# Side-chain edits to a nanobody designed against a Nocardia YbaB/EbfC protein

The target, a YbaB/EbfC family nucleoid-associated protein from Nocardia, was represented by this sequence: MPTRVIRLSRRNFDRGTTLSRANGPDEIQRINEQLAGIRGSARAQDGSVSIVADVGGRIKDLWIADWAVEQHGTQRLAEIIIDKHRTALAAAHDEALRVFDAPEGSRAPQL

The starting nanobody (VHH) had this sequence: QVQLVESGGGLVQAGGSLRLSCAASGALSSFDLVTWFRQAPGKEREFVAAVEISDGSTTYLPSVKGRFTISRDNAKNTVYLQMSSLKPEDTAVYYCGGPAYKNRNSARPNYYWGQGTQVTVSS

The predicted pose of the binder on its target:
């Protein structure tokens, strides 16, 4: 089976949010697997929180420093985690754009 | 193994100054961030300041902002905490630590800690 590089555009993304117009179920599955492998990360500036998310917003990893609860309290720490999750998701989306919307001659390999 | 060693603590009069050093046994660039913490007797450990090793950006505990300055010297593999206008309330064991991340897709650092240096501010 020939391998196809599927180009995603921001405009085409709005038409149902799927890649169903590809060459069939196997191609759609491969594209979805590529997207599922993309990660974004974010880290609090004081070193209290580190988080990794995928493009769907799933938390893939979360690390909280042993001192973080003592320093921030539970409420403030939750706010930091929520903020860094949002930042990690934005980074994952930016990485997806780089991989699938890269300039000509620059084809990013799958992660 | 990379280790962090604090020095520069001691006894100082209120209003005085001290400069603490946090020396890394390997390249300081192995760390993303180096932080100073302090712990006074009978109190919880408290974040004091942090510096990003790559770009030098800093974060401070509000009660020390304007009195303390954290800085780095990558050539000497050392982070400094310059403490000025010291108060008896600053009396504590000060220690440095920092995360070193394997890559941008890892949330889990290798975290390194020093053994601490005593700062005593007399009234």
């Amino acid at each position: 089976m020939p391998t196809r590089v599927i180009r995603l555009s921001r405009r085409n993304f709005d038409r149902g949010t799927t890649l169903s117009r590809a060459n069939g179920p196997d191609e759609i599955q491969r594209i979805n697997e590529q997207l599922a492998g993309i990660r974004g990360s974010a880290r609090a500036q004081d070193g209290s929180v580190s988080i990794v998310a995928d493009v769907g917003g799933r938390i893939k990893d979360l690390w909280i420093a042993d001192w973080a609860v003592e320093q921030h309290g539970t409420q403030r720490l939750a706010e930091i985690i929520i903020d860094k999750h949002r930042t990690a998701l934005a980074a994952a989306h930016d990485e997806a754009l780089r991989v699938f919307d890269a300039p000509e001659g620059s084809r990013a390999p799958q992660l | 193994q990379v280790q962090l060693v604090e020095s520069g603590g001691g006894l100082v009069q209120a209003g005085g100054s001290l400069r603490l050093s946090c020396a890394a046994s390997g390249a300081l660039s192995s760390f993303d961030l180096v932080t100073w913490f302090r712990q006074a007797p009978g109190k919880e450990r408290e974040f004091v300041a942090a510096v990003e090793i790559s770009d030098g950006s800093t974060t401070y505990l509000p009660s020390v902002k304007g009195r303390f300055t954290i800085s780095r010297d990558n050539a000497k593999n050392t982070v400094y905490l310059q403490m000025s206008s010291l108060k008896p309330e600053d009396t504590a064991v000060y220690y440095c630590g920092g995360p070193a991340y394997k890559n941008r897709n890892s949330a889990r650092p290798n975290y390194y800690w020093g053994q601490g240096t005593q700062v005593t501010v007399s009234s």

The site centred on target strand residues Arg43, Ser50, Asp61 and Trp63, and extended to loop residues Arg39, Gln45 and Asp46 and helical Trp67 and Gln71. Initially, the nanobody's CDR3 lay against the strands, CDR1 met Arg43, Gln45 and Asp46, and framework phenylalanines covered Trp67. Residues are numbered sequentially along each chain, without an antibody numbering scheme.

All structures, and every verdict on whether binding rose, fell or held steady, came from computation rather than measurement. Each variant was made from, and compared with, the best design so far, called the template.

## 1. p.Ser106Val

The CDR3 edit p.Ser106Val was predicted to boost binding and entered the template. Serine had made a backbone hydrogen bond to target Arg43, whereas valine only grazed Arg43, Val52 and Asp61. Binder Arg108 also lost its salt bridge with target Asp61. A small hydrophobic group may suit the surface near Val52, but the contacts did not readily explain the gain.

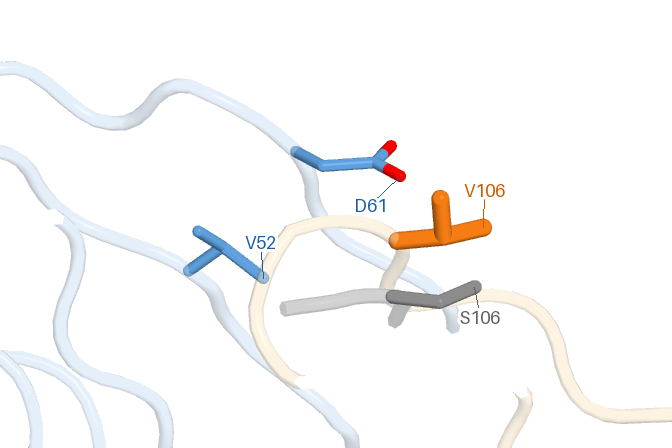
The p.Ser106Val edit beside target Val52 and Asp61, with the old side chain gray, the new one orange and target residues blue. Here and below, any dashes link polar atoms that lie close in one sampled model; a bond that most other predictions lack is treated as absent in the text.

## 2. p.Tyr101Asp

With p.Tyr101Asp, also in CDR3, predicted binding diminished. Tyrosine had rested against target Arg43 and Ser50, and the aspartate variant could not be placed with confidence. A possible charge pairing with Arg43 apparently did not compensate for losing the broad aromatic ring.

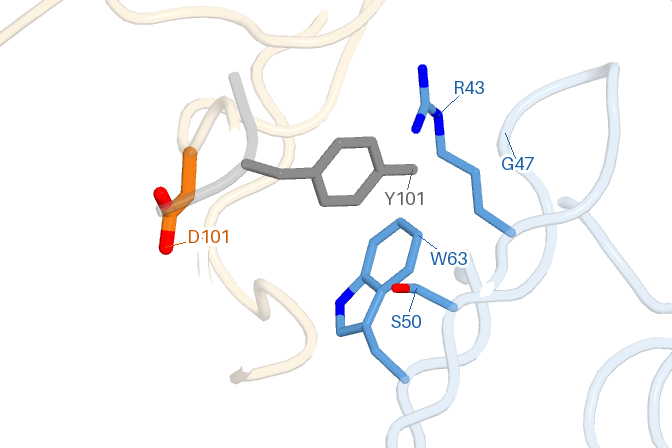
The p.Tyr101Asp edit with target Arg43, Gly47, Ser50 and Trp63.

## 3. p.Ala107Phe

In CDR3, p.Ala107Phe was predicted to diminish binding sharply. Alanine had nestled against target Ser50, Asp61, Leu62 and Trp63, with backbone hydrogen bonds to the first two. No reliable binding arrangement emerged with phenylalanine, whose ring probably could not fit where the chains approached so closely.

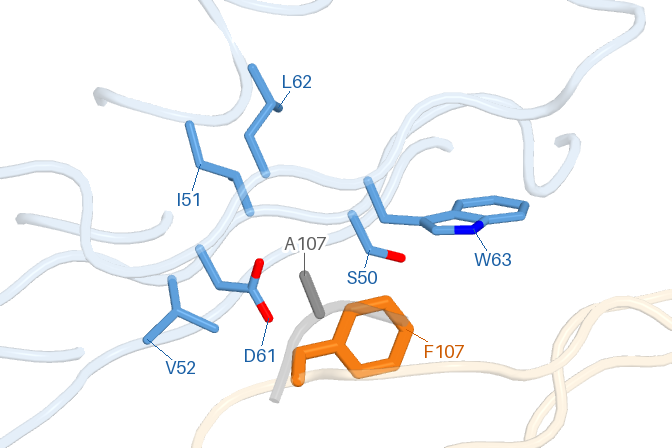
The p.Ala107Phe edit among target residues including Ser50, Asp61, Leu62 and Trp63.

## 4. p.Ala107Leu

At the same position, p.Ala107Leu greatly diminished predicted binding. Alanine's snug fit and backbone hydrogen bonds gave way to an uncertain placement of the nanobody. Since an aliphatic and an aromatic replacement fared alike, bulk was the likely common problem.

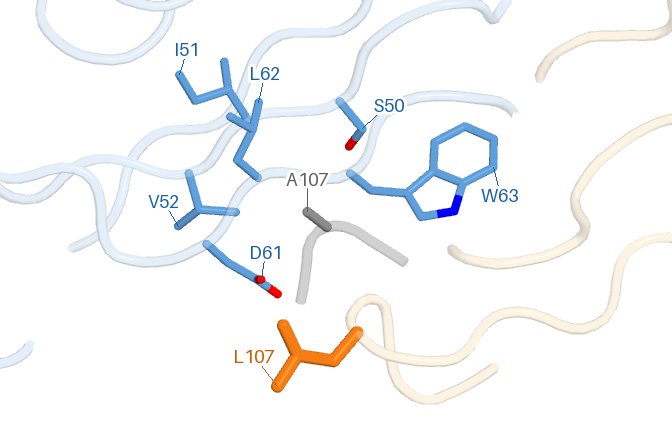
The p.Ala107Leu variant laid onto the template's pose, near target Ser50, Asp61, Leu62 and Trp63.

## 5. p.Ala50Thr

Binding was predicted to diminish steeply with the CDR2 edit p.Ala50Thr. Alanine had only brushed target Gln45 and Asp46, yet threonine left the complex poorly defined. Such light contacts did not account for so large an effect, although the branched side chain may have crowded its surroundings.

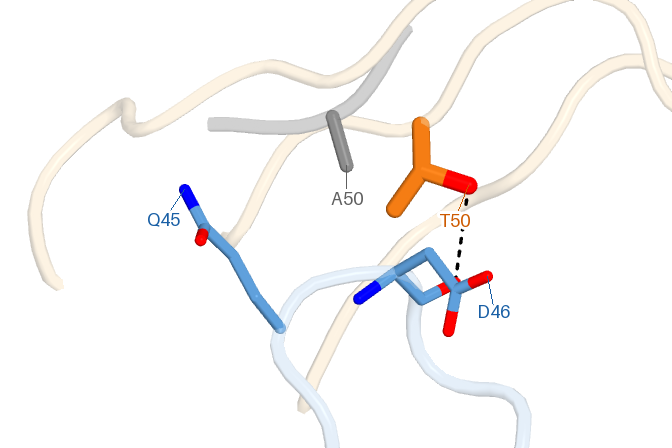
The p.Ala50Thr edit beside target Gln45 and Asp46.

## 6. p.Asn105Leu

The CDR3 edit p.Asn105Leu left predicted binding about the same and was not kept. Leucine preserved asparagine's packing against target Arg39 and also reached target Leu111, while binder Asn103 gained a backbone hydrogen bond to target Arg43. The position seemed to accept either a polar or a hydrophobic group of this size, with no clear benefit from the added contacts.

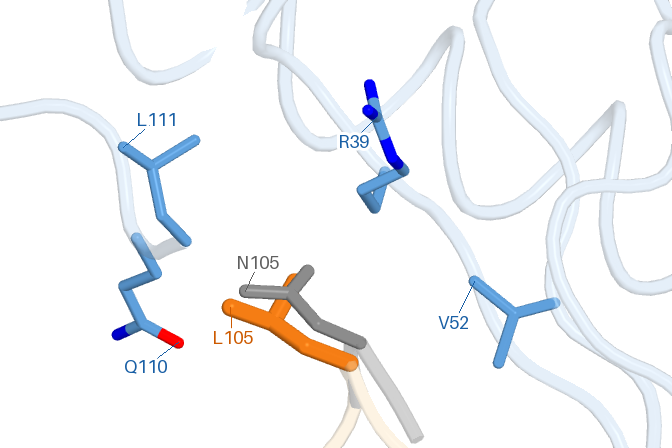
The p.Asn105Leu edit with target Arg39, Val52, Gln110 and Leu111.

## 7. p.Arg104Gln

Introducing p.Arg104Gln into CDR3 was predicted to diminish binding severely. Arginine had lain against target Glu95 and formed a salt bridge with it; the glutamine variant had no dependable pose. Glutamine is polar but shorter and neutral, so the loss of charge, reach or both may have been responsible.

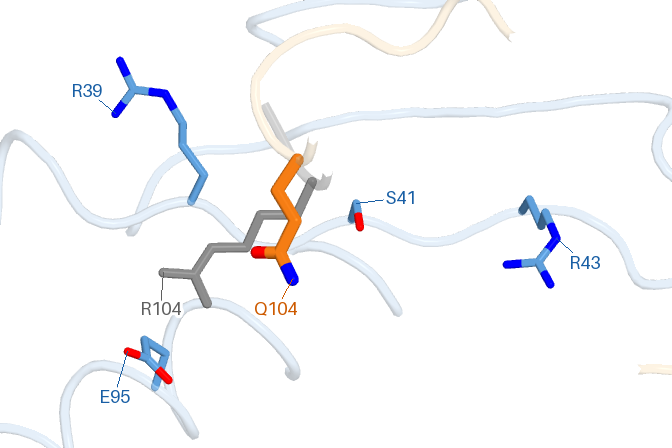
The p.Arg104Gln edit with target Arg39, Ser41, Arg43 and Glu95.

## 8. p.Asn103Tyr

The neighbouring CDR3 edit, p.Asn103Tyr, diminished computed binding. Asparagine had made glancing contact with target Arg43, whereas tyrosine found no consistent partner on the target. The small amide may have suited the loop's shape better than a large ring.

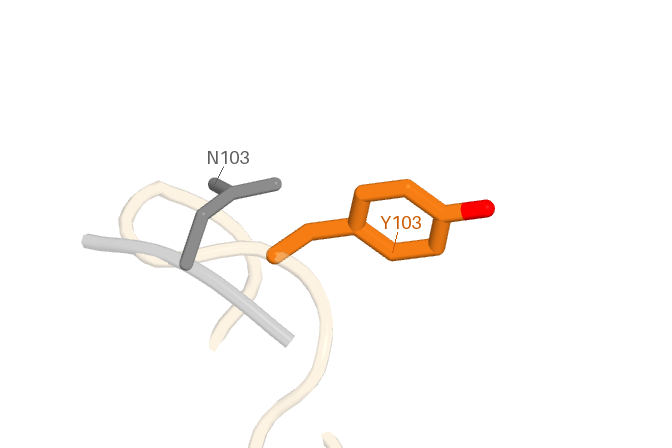
The p.Asn103Tyr edit, with no target residue close enough to be drawn.

## 9. p.Arg104Ser

For p.Arg104Ser, the prediction was greatly diminished binding. Serine is far too short to reproduce arginine's packing against target Glu95 and has no charge for a salt bridge, and the variant's position on the target was uncertain. Together with glutamine, it suggested that polarity alone could not replace the long, basic side chain.

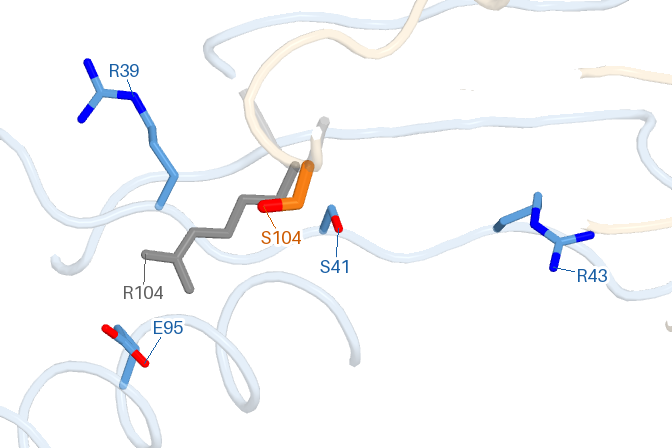
The p.Arg104Ser edit with target Arg39, Ser41, Arg43 and Glu95.

## 10. p.Tyr111Arg

Near the end of CDR3, p.Tyr111Arg was predicted to diminish binding. Tyrosine had leaned on target Trp63, while the arginine variant yielded no trustworthy pose. Arginine can stack against tryptophan, but a positive charge may have been unwelcome in this part of an already basic loop.

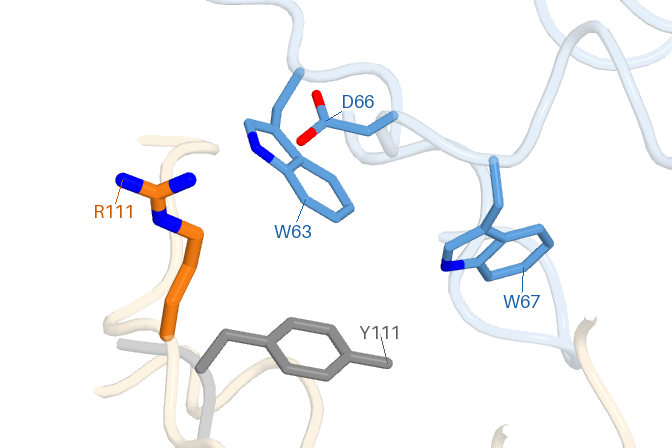
The p.Tyr111Arg edit beside target Trp63, Asp66 and Trp67.

## 11. p.Arg108Phe

Predicted binding diminished drastically after the CDR3 edit p.Arg108Phe. Arginine had packed against target Trp63, and with phenylalanine the complex could not be modelled confidently. The template already lacked the salt bridge to target Asp61, so arginine's advantage perhaps lay in its flexibility or in a cation's attraction to the indole ring.

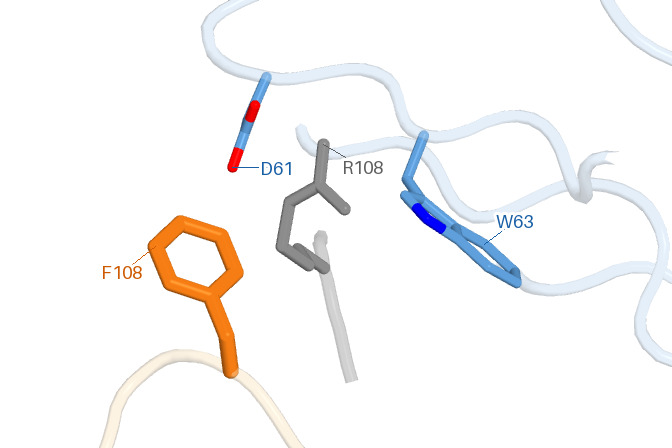
The p.Arg108Phe variant laid onto the template's pose, near target Asp61 and Trp63.

## 12. p.Tyr101Trp

The CDR3 edit p.Tyr101Trp boosted predicted binding and was carried forward. Tryptophan kept tyrosine's packing against target Arg43 and Ser50, added a hydrogen bond to Ser50 and reached Trp63. Set against the aspartate result, this suggested a preference for a large ring able to hydrogen-bond. The gain came even though binder Arg104 lost its salt bridge with target Glu95 and approached the like-charged Arg43, so that bridge alone was unlikely to explain arginine's value.

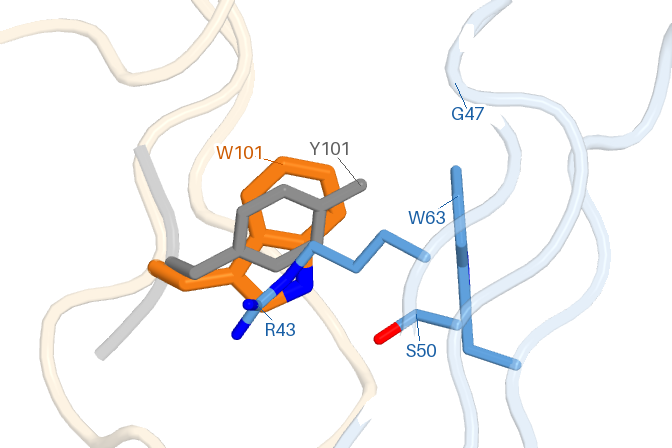
The p.Tyr101Trp edit with target Arg43, Gly47, Ser50 and Trp63.

## 13. p.Val106His

Binding was predicted to diminish with p.Val106His in CDR3. Histidine skimmed target Val52 and Asp61 just as valine had, so the contacts did not explain the difference. Valine's advantage over both serine and histidine hinted that a compact, nonpolar side chain suited the position.

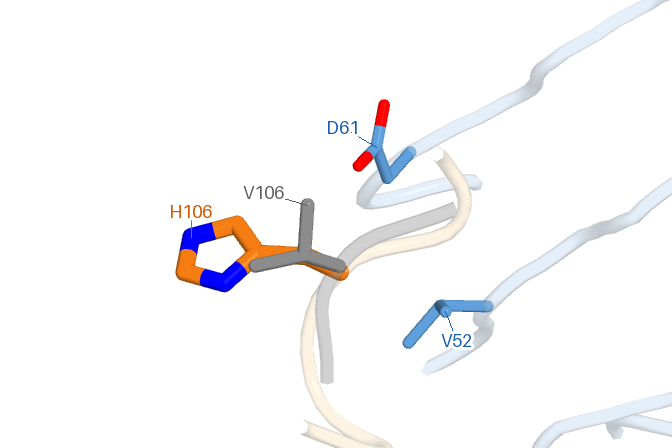
The p.Val106His edit beside target Val52 and Asp61.

## 14. p.Tyr111Glu

A boost in binding was predicted for p.Tyr111Glu, and this variant became the template. Glutamate made only marginal contact with target Trp63, against which tyrosine had packed, so direct contact offered no explanation. Given the opposite result with arginine, the negative charge may have helped to balance the basic residues of CDR3.

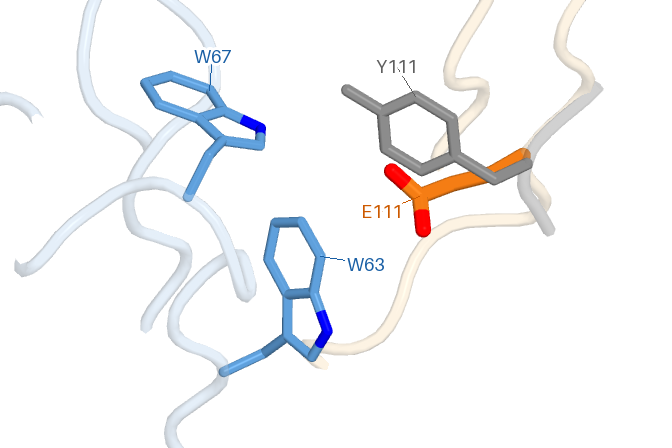
The p.Tyr111Glu edit beside target Trp63 and Trp67.

## 15. p.Pro99Leu

Early in CDR3, p.Pro99Leu was predicted to boost binding and was retained. Proline had made no lasting target contact, and leucine just reached target Gly47. Meanwhile, binder Asp32 lost its salt bridge with target Arg43, and binder Trp101 its packing against target Trp63. The contacts left the gain unexplained, though removing proline's backbone constraint may have let the loop settle more favorably.

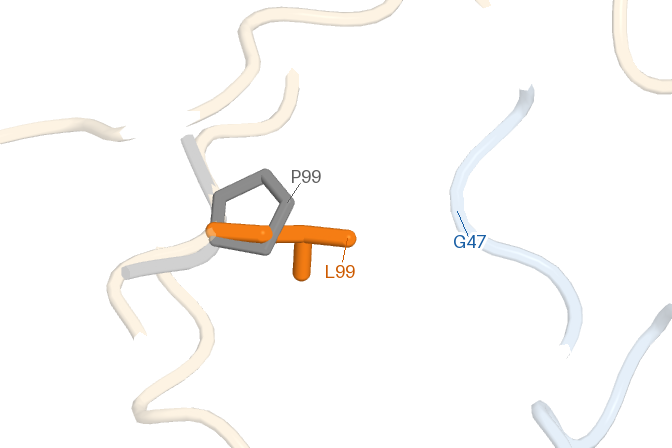
The p.Pro99Leu edit beside target Gly47.

## 16. p.Glu111Gly

Removing a CDR3 side chain through p.Glu111Gly diminished predicted binding. Glutamate's light touch on target Trp63 disappeared, and glycine made no stable contact in its place. The lost negative charge or a more flexible backbone could have been the cause.

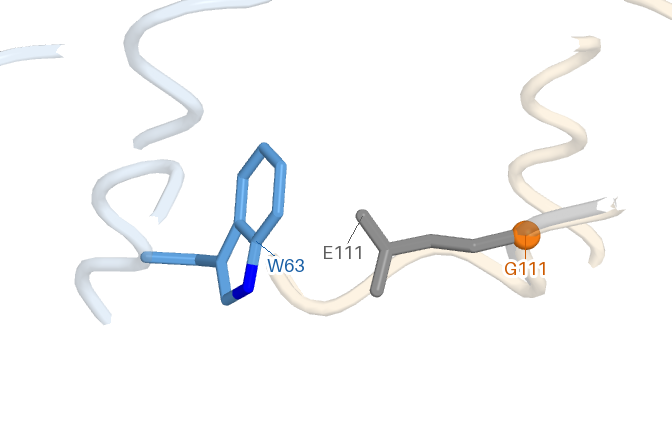
The p.Glu111Gly edit beside target Trp63.

## 17. p.Thr59Leu

In CDR2, p.Thr59Leu was predicted to leave binding essentially unchanged, so threonine stayed. Threonine had sat against target Gln45, and leucine extended that packing to Asp46. Extra hydrophobic surface probably offered little against these polar loop residues.

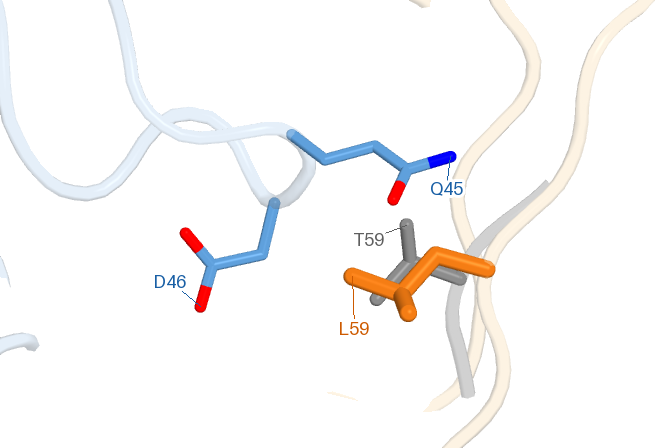
The p.Thr59Leu edit beside target Gln45 and Asp46.

## 18. p.Glu111Trp

The CDR3 edit p.Glu111Trp was predicted to diminish binding. Where glutamate had grazed target Trp63, tryptophan lay against target Trp67, and binder Phe47 lost its backbone hydrogen bond to target Gln71. The bulky ring may have disturbed the framework's fit against the helix, besides removing the negative charge.

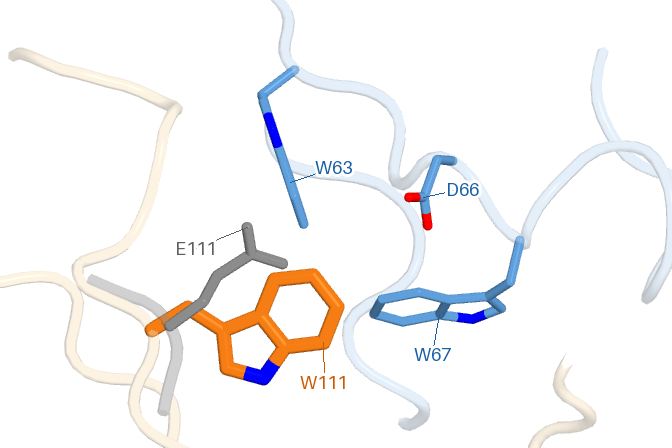
The p.Glu111Trp edit with target Trp63, Asp66 and Trp67.

## The final design and the target's preferences

The best design combined p.Pro99Leu, p.Tyr101Trp, p.Ser106Val and p.Tyr111Glu, all in CDR3. It was predicted to bind far better than the starting nanobody, through a confidently modelled interface.

Its sequence was: QVQLVESGGGLVQAGGSLRLSCAASGALSSFDLVTWFRQAPGKEREFVAAVEISDGSTTYLPSVKGRFTISRDNAKNTVYLQMSSLKPEDTAVYYCGGLAWKNRNVARPNEYWGQGTQVTVSS

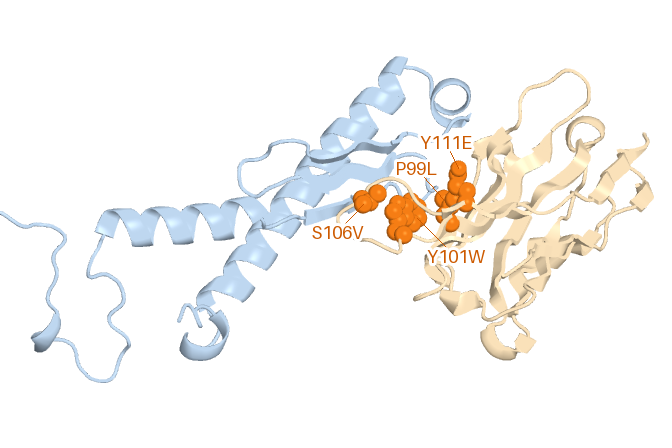
The final complex, with the target pale blue, the binder pale orange and side chains that differ from the start as orange spheres.

CDR3 carried much of the modelled interface. The predictions favored a small residue at binder position 107, where alanine allowed backbone hydrogen bonds to target Ser50 and Asp61, and a large, hydrogen-bonding aromatic at 101, against target Arg43 and Ser50. They also favored arginine at 108, which covered target Trp63 together with binder Pro109. Arginine at 104, leucine at 99, compact valine at 106 and acidic glutamate at 111 were preferred despite little direct contact in the final complex.

In the binder's framework, Phe37 and Phe47 lay against target Trp67, Phe47 made a backbone hydrogen bond to target Gln71, and Glu44 met target Glu70. Binder Glu52 in CDR2 formed a salt bridge with target Arg43. These binder positions were never varied, so their preferences remained untested.

The predictions weighed most heavily against enlarging binder Ala107 or Ala50 and against replacing Arg104 or Arg108 with the neutral residues tried. They also disfavored aspartate at 101, tyrosine at 103, histidine at 106, and arginine, glycine or an aromatic ring at 111. Leucine at 59 or 105 was tolerated, but its additional contacts brought no predicted advantage.